Designing a nanobody against a bacterial cyclophilin-like domain

A tyrosine on one of the target's strands sits at the middle of this binding site, among other aromatic rings, acidic side chains and a lysine. The target is a bacterial cyclophilin-like domain-containing protein, possibly just one domain of it, and the binder is a nanobody. Every complex described here is a model, and every binding outcome is a prediction drawn from those models.

Target sequence: MIKDMQIDGTVLDVEWENNNTVKELKEELKQGEVTIQLSKYSDFEQVGELGKTYSSSDKRITAEAGDIMLYSGNKIVVFYGANTWEYTRIGKIKNLSKEEIKRLLSNSDVVLKIKME

Starting nanobody: EVQLLESGGGLVQAGDSLRLSCAASGRTSSIDAVGWFRQAPGKEREFVAAIRLYYGNTYYADSVKGRFTISRDNAKNTVYLQMNSLKPEDTAIYYCAAVIYLPGRDPSAASLYDYWGQGTQVTVSS

Predicted complex (target, then binder):
Amino acid sequence: MIKDMQIDGTVLDVEWENNNTVKELKEELKQGEVTIQLSKYSDFEQVGELGKTYSSSDKRITAEAGDIMLYSGNKIVVFYGANTWEYTRIGKIKNLSKEEIKRLLSNSDVVLKIKME
Amino acid sequence: EVQLLESGGGLVQAGDSLRLSCAASGRTSSIDAVGWFRQAPGKEREFVAAIRLYYGNTYYADSVKGRFTISRDNAKNTVYLQMNSLKPEDTAIYYCAAVIYLPGRDPSAASLYDYWGQGTQVTVSS
């Protein structure tokens, strides 16, 4: 089970989706911690490369602050605003308000770390 | 880093067809979209066509709709611009460009693109 996600040292409680994308991510995490450099894009998201293509089930979704999405099979996107596109849902941050998420993600590029318990 | 190399330009007669290629190398798996732009002498660079490599959406300037077709071969990391019914007004240097991340935005603005090729000359004589 994926239990630890951190952005710049802030521990996040994530409700993970039950799909093939997340299953494949869990298999990757068995080999060790994953660290992803994210970059701010526009006023609503941080995006990073996953380094491989994951299985996707893209649907037209309006993402909102706290959503974590797969984009084009190979990018992870963490939202602090809104956008509508063809995404596969990965999960949702549960332990921060939308205001706290915006403060965490809107000022500078951040580092995402994910590990299994 | 992404490198782009255009090919297929040349001198043709009005009414002819020509196919341009844009070969990508480097971190090609990161590319979200590829666009074609052109610049005639004394004019500003203008959008011609674009394609999203994963999603497949295509976009065209009004001046080329129905005559030009953009397509992709992802296995070869190559994007093509098929130009039919060429006119003297199509004479320009044609540039391909690539963008890494472009969620849901219209790909027609040159400022959106991160990487640029050196261009290939297309000349259409009457």

Residues are numbered sequentially along each chain, without an antibody numbering scheme. The central tyrosine is the target's Tyr71, and all three of the nanobody's binding loops, CDR1, CDR2 and CDR3, reach it. Each variant carries one mutation and is compared with the parent sequence, the best design up to that point.

Q: What happens with lysine in place of the binder's Tyr54, in CDR2?

A: It is predicted to impair binding severely. Tyr54 hydrogen bonds to the target's Ser56 and Asp58 and rests against Ser72. Lysine keeps the serine contacts but loses Asp58, despite its opposite charge. The binder's neighboring Tyr55 picks up that bond while letting go of the target's Tyr71 and Ser72. A ring at position 54 may help keep this loop seated.

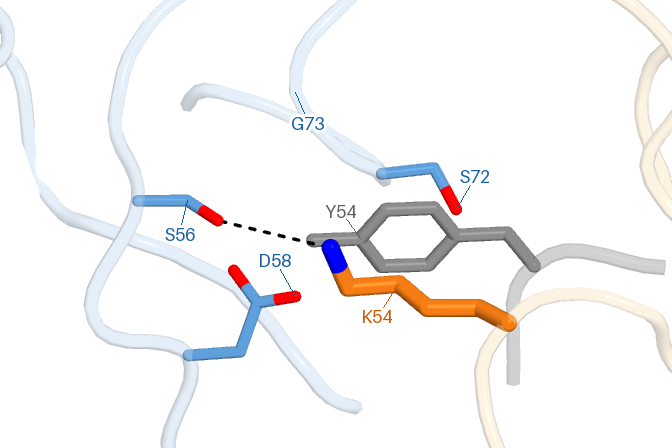
Lysine (orange) in place of the binder's Tyr54 (gray), with target residues Ser56, Asp58, Ser72 and Gly73 in blue. In every panel, a dashed line is a polar contact in that particular model; the text counts only contacts that most of the models share.

Q: How does isoleucine fare in place of Tyr101, in the binder's CDR3?

A: The result is a large predicted loss. Tyr101 lies against the target's Tyr41, Glu45, Val47, Tyr71 and Lys75, and hydrogen bonds to Glu45. With isoleucine, the nanobody cannot be placed reliably on the target. A short, branched side chain probably cannot span this patch, and it has no hydroxyl to offer the glutamate.

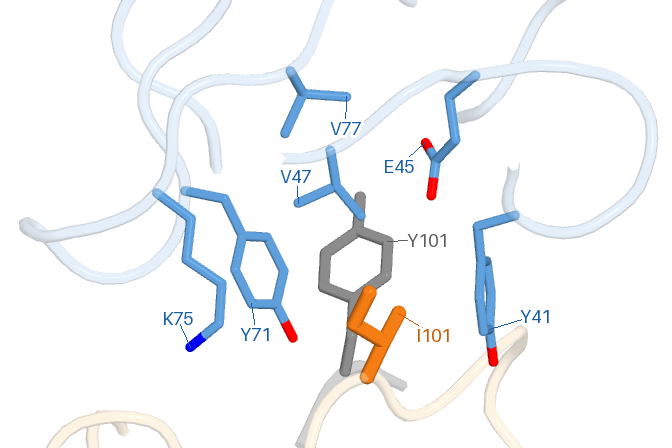
Isoleucine in place of Tyr101, overlaid on the parent's pose, with target Tyr41, Glu45, Val47, Tyr71, Lys75 and Val77.

Q: What about valine in place of the binder's Gly104, also in CDR3?

A: Predicted binding is essentially unchanged. Both residues only graze the target's Trp85. Elsewhere, the binder's Pro103 gains contact with Trp85 and its Tyr55 bonds to Asp58, while its Arg52 and Tyr55 lose contact with Tyr71 and the bond to the Ser72 backbone goes. These shifts may cancel out, and glycine stays.

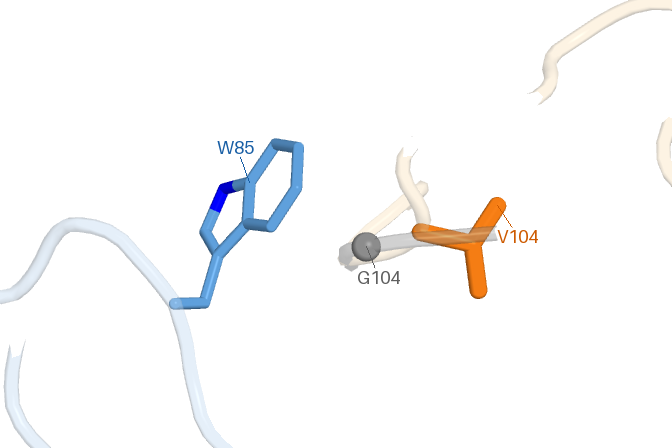
Valine in place of Gly104, beside target Trp85.

Q: What does alanine do in place of Leu102, in the binder's CDR3?

A: This mutation is predicted to impair binding. Leucine and alanine alike make only slight contact with the target's Tyr41 and Tyr71, so the contacts do not explain the result. Leucine may help support the loop's shape, and it is retained.

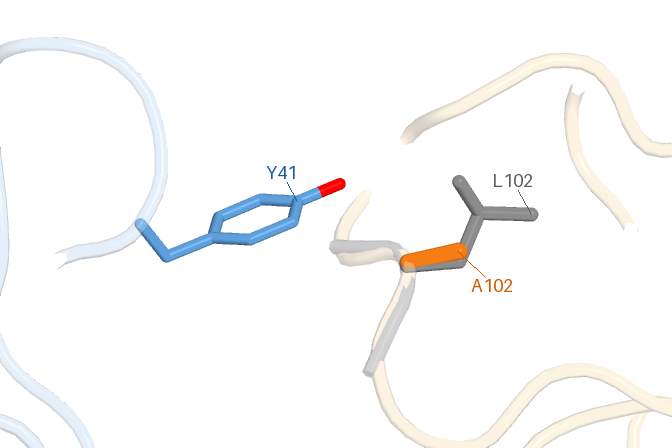
Alanine in place of Leu102, near target Tyr41.

Q: What follows from leucine in place of Ile100, in the binder's CDR3?

A: It is predicted to improve binding. Either residue hydrogen bonds through its backbone to the target's Lys75, so no new contact accounts for the difference. Leucine branches farther from the backbone than isoleucine, which might let the loop settle more comfortably. Leu100 joins the parent sequence.

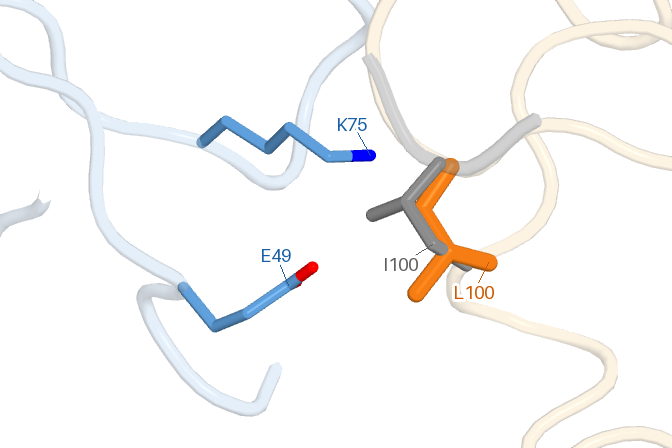
Leucine in place of Ile100, with target Glu49 and Lys75.

Q: How does the binder respond to arginine in place of Tyr55, in CDR2?

A: A loss of binding is predicted. Tyr55 packs against the target's Tyr71, Ser72, Trp85 and Glu86, and hydrogen bonds to the backbones of Ser72 and Glu86. Arginine retains only the packing against Glu86. Its flexible, charged chain seems a poor substitute for a flat ring between aromatic neighbors.

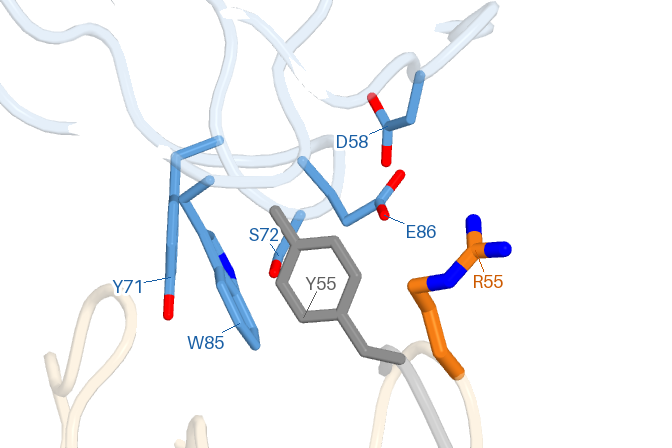
Arginine in place of Tyr55, with target Asp58, Tyr71, Ser72, Trp85 and Glu86.

Q: What is the effect of tryptophan in place of the binder's Tyr54?

A: The model predicts a gain in binding. Tryptophan gives up the hydrogen bond to the target's Ser56, but keeps the one to Asp58 and the packing against Ser72 and Gly73, and it also reaches Thr53. Together with the lysine result, this suggests that these target loops favor a broad ring that can donate a hydrogen bond. Trp54 is carried forward.

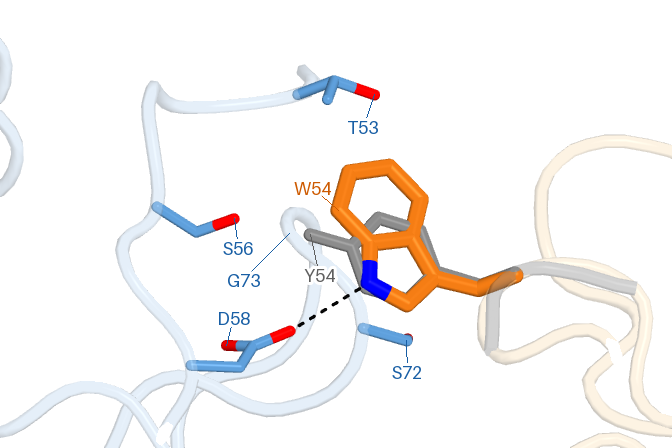
Tryptophan in place of Tyr54, with target Thr53, Ser56, Asp58, Ser72 and Gly73.

Q: With Trp54 next door, what does arginine do in place of the binder's Tyr55?

A: Again it is predicted to impair binding. This time arginine forms salt bridges with the target's Asp58 and Glu86, but the tyrosine's packing and hydrogen bonds are gone, including those with Trp85. The binder's Arg105 also stops packing against the target's Tyr41. Exposed charge pairs compete with water, and these apparently do not repay the loss of the ring.

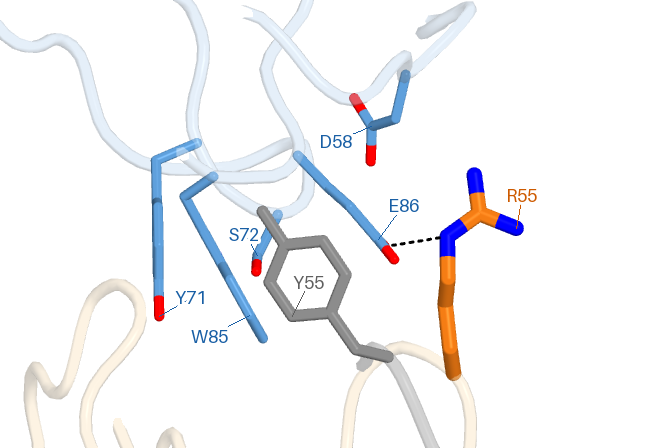
Arginine in place of Tyr55 in the Trp54 parent, with target Asp58, Tyr71, Ser72, Trp85 and Glu86.

Q: What happens with glutamine in place of Ser29, in the binder's CDR1?

A: The prediction stays about level. Position 29 hydrogen bonds to the target's Asn74 through its backbone, which glutamine does just as serine does. The binder's Arg105 loses its packing against Tyr41 at no evident cost. Serine remains.

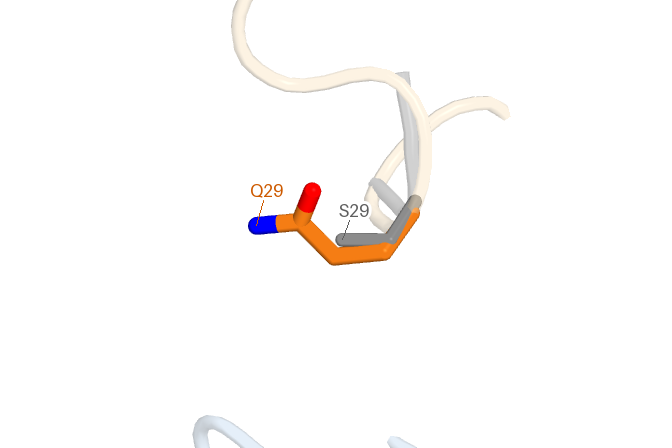
Glutamine in place of Ser29, with no target residue close enough to be shown.

Q: How does methionine fare in place of Arg27, in the same binder loop?

A: No appreciable change in binding is predicted. Arginine merely brushes the target's Glu49, and methionine makes no lasting contact with the target. The opposite charges probably contribute little at this edge of the site. The parent sequence keeps Arg27.

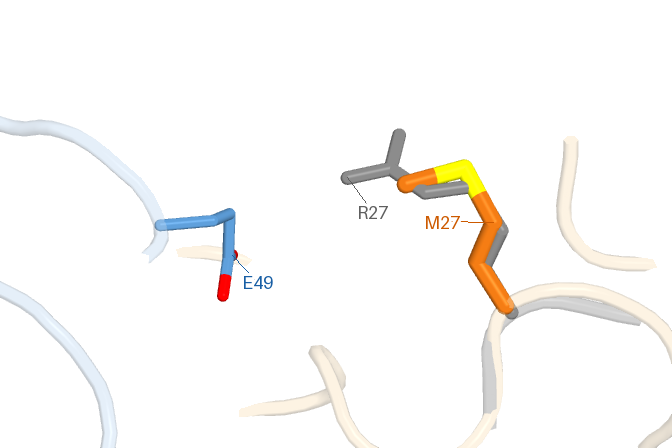
Methionine in place of Arg27, near target Glu49.

Q: What about asparagine in place of the binder's Tyr101?

A: It brings a steep predicted loss, and the models settle on no dependable binding arrangement. In this parent, Tyr101 covers the target's Val77 as well as its earlier partners. Asparagine can form hydrogen bonds, but is much shorter and has no ring. Since neither it nor the nonpolar isoleucine serves, the patch probably needs tyrosine's combination of reach, flat surface and polar tip.

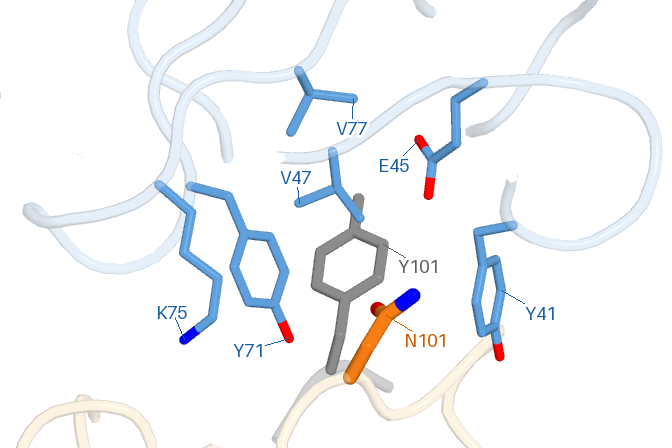
Asparagine in place of Tyr101, overlaid on the parent's pose, with target Tyr41, Glu45, Val47, Tyr71, Lys75 and Val77.

Q: What does arginine do in place of the binder's Gly104?

A: Binding is predicted to weaken. Glycine skims the target's Trp85, and arginine makes only glancing contact with Trp85 and Tyr41. The binder's Arg105 meanwhile loses both its hydrogen bond and its packing with Tyr41. Valine is tolerated here, so arginine's length or its charge beside another arginine may be the problem, though the contacts leave the cause uncertain.

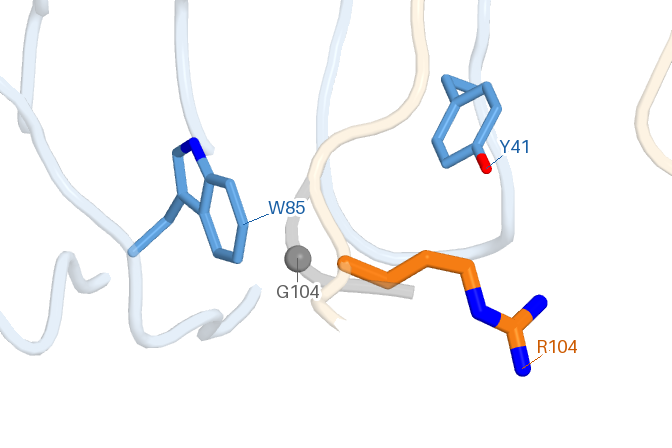
Arginine in place of Gly104, with target Tyr41 and Trp85.

Q: What follows from glycine in place of Asp32, in the binder's CDR1?

A: This is predicted to impair binding greatly. Asp32 hydrogen bonds to the target's Tyr71 and lies against it. Glycine has no side chain to do either, and the nanobody's position on the target becomes uncertain. Aspartate's carboxylate is a good acceptor for a tyrosine hydroxyl, and this pairing may anchor the center of the interface.

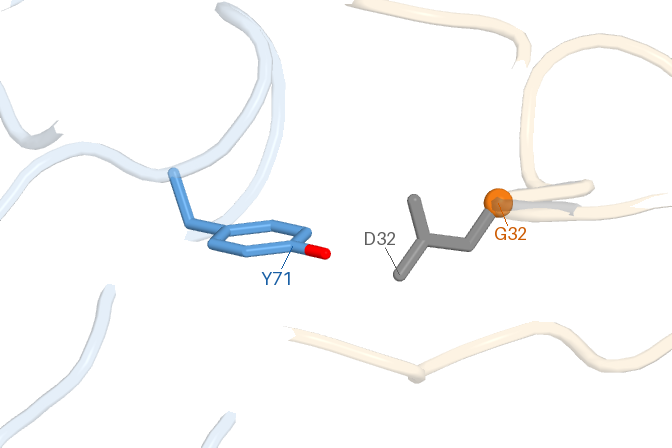
Glycine in place of Asp32, overlaid on the parent's pose, with target Tyr71.

Q: What is the effect of phenylalanine in place of the binder's Tyr55?

A: Predicted binding holds roughly steady. Phenylalanine lacks the hydroxyl and makes none of tyrosine's hydrogen bonds, yet still packs against the target's Tyr71, Ser72, Trp85 and Glu86. The binder's Arg105 again slips off Tyr41. Set beside the arginine variants, this points to the ring as the useful part of residue 55. Tyrosine stays.

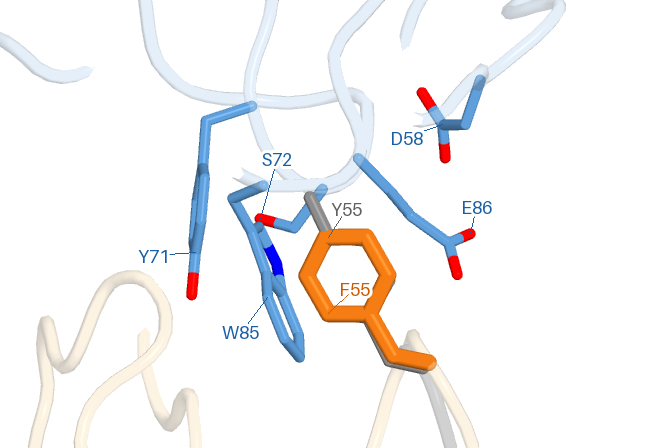
Phenylalanine in place of Tyr55, with target Asp58, Tyr71, Ser72, Trp85 and Glu86.

Q: How does threonine fare in place of Arg105, in the binder's CDR3?

A: It makes little difference to predicted binding. Arginine hydrogen bonds to the target's Tyr41 and packs against it, whereas threonine hardly reaches it. Those contacts therefore look dispensable, so their loss is unlikely to explain the result with arginine at position 104. The parent sequence is unchanged.

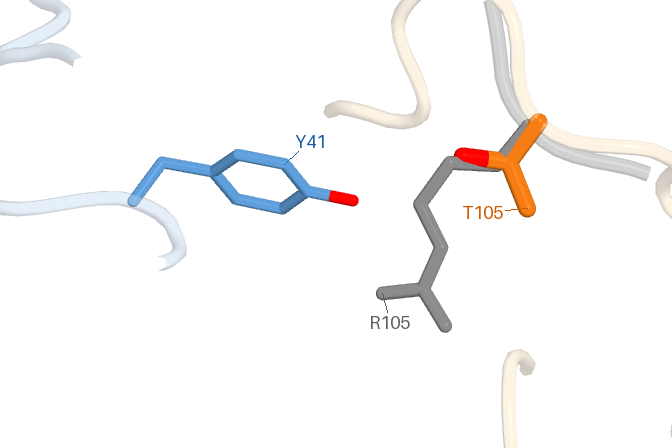
Threonine in place of Arg105, beside target Tyr41.

Q: What happens with glycine in place of Pro103, in the binder's CDR3?

A: The outcome is a predicted gain. Proline packs against the target's Tyr41 and Tyr71, while glycine makes a backbone hydrogen bond to Tyr71. The binder's Leu102 loses its own backbone bond to Tyr71, and Arg105 parts from Tyr41. Glycine has the backbone NH and flexibility that proline lacks, which may let the loop meet Tyr71 at a better angle. Gly103 enters the parent sequence.

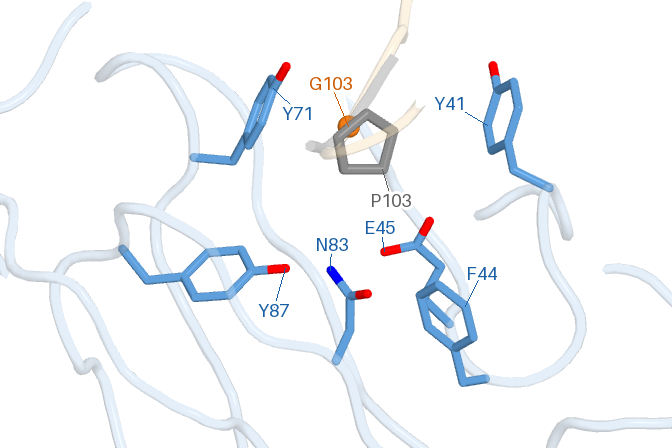
Glycine in place of Pro103, with target Tyr41, Phe44, Glu45, Tyr71, Asn83 and Tyr87.

Q: What about serine in place of the binder's Asp32?

A: Binding is predicted to fall sharply, and no trustworthy placement of the nanobody emerges. Serine can hydrogen bond, but it is shorter than aspartate and uncharged. As with glycine, the likely cause is the loss of the carboxylate that meets the target's Tyr71.

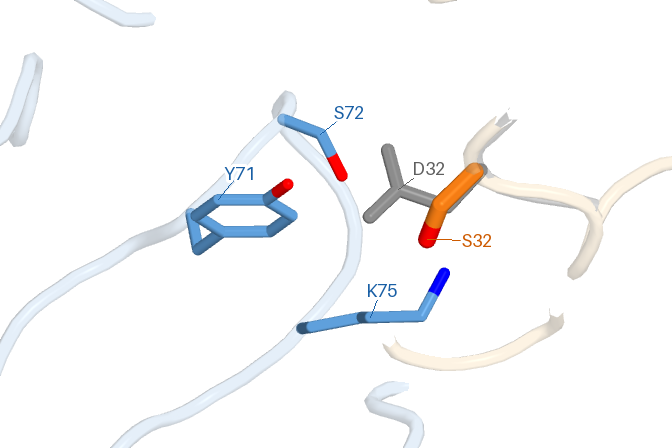
Serine in place of Asp32, overlaid on the parent's pose, with target Tyr71, Ser72 and Lys75.

Q: What does phenylalanine do in place of the binder's Gly103?

A: It is predicted to impair binding substantially. Phenylalanine keeps the backbone bond to the target's Tyr71 and adds packing against Phe44, Glu45, Val47, Tyr71, Val77 and Tyr87. However, the binder's Tyr101 loses its hold on Glu45, and its Leu100 loses the bond to Lys75. New bonds from the binder's Ser30 and Tyr101 to Glu49 evidently do not compensate. The ring seems to compete for the patch that Tyr101 occupies, so glycine is kept.

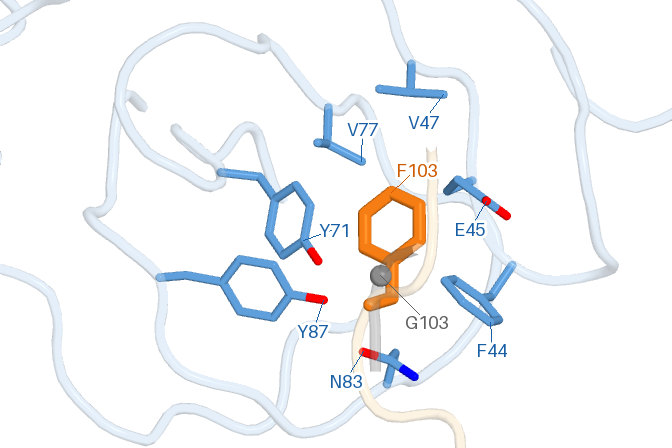
Phenylalanine in place of Gly103, with target Phe44, Glu45, Val47, Tyr71, Val77, Asn83 and Tyr87.

The best design overall carries Trp54, Leu100 and Gly103. It is predicted to bind far better than the starting nanobody, and its interface is modeled with confidence.

Final nanobody: EVQLLESGGGLVQAGDSLRLSCAASGRTSSIDAVGWFRQAPGKEREFVAAIRLWYGNTYYADSVKGRFTISRDNAKNTVYLQMNSLKPEDTAIYYCAAVLYLGGRDPSAASLYDYWGQGTQVTVSS

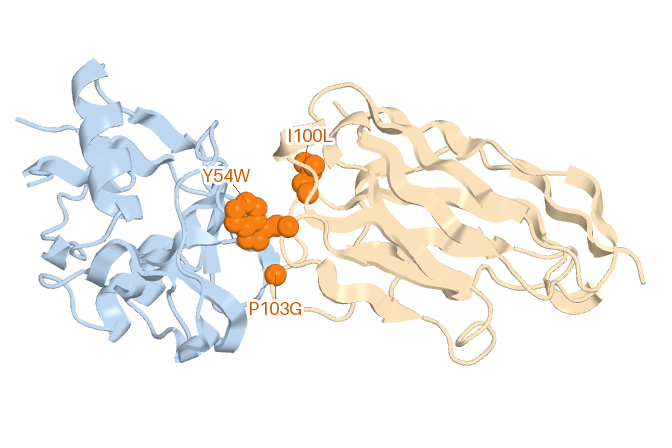
The final complex, with the target in pale blue, the binder in pale orange and the side chains that differ from the start as orange spheres.

For this target, the predictions favor a binder that surrounds Tyr71, with aspartate at position 32 to hydrogen bond to it and aromatic rings on either side. Tyrosine at binder position 101 covers the target's Tyr41, Val47 and Tyr71 and bonds to Glu45. Position 55 needs a ring, tyrosine or phenylalanine, against the target's Tyr71 and Trp85, and position 54 does best with tryptophan against Thr53, Ser72 and Gly73, bonded to Asp58. In CDR3, leucine is preferred at 100 and 102, and glycine at 103. Binder positions 27, 29 and 105 tolerate the substitutions tried.

The predictions argue against shrinking the binder's Asp32, Tyr101 or Leu102, trading the rings at 54 and 55 for positive charges, placing arginine at 104, or putting a bulky ring at 103. Extra contacts appear to be worth little here when they displace the ones that hold the nanobody in place.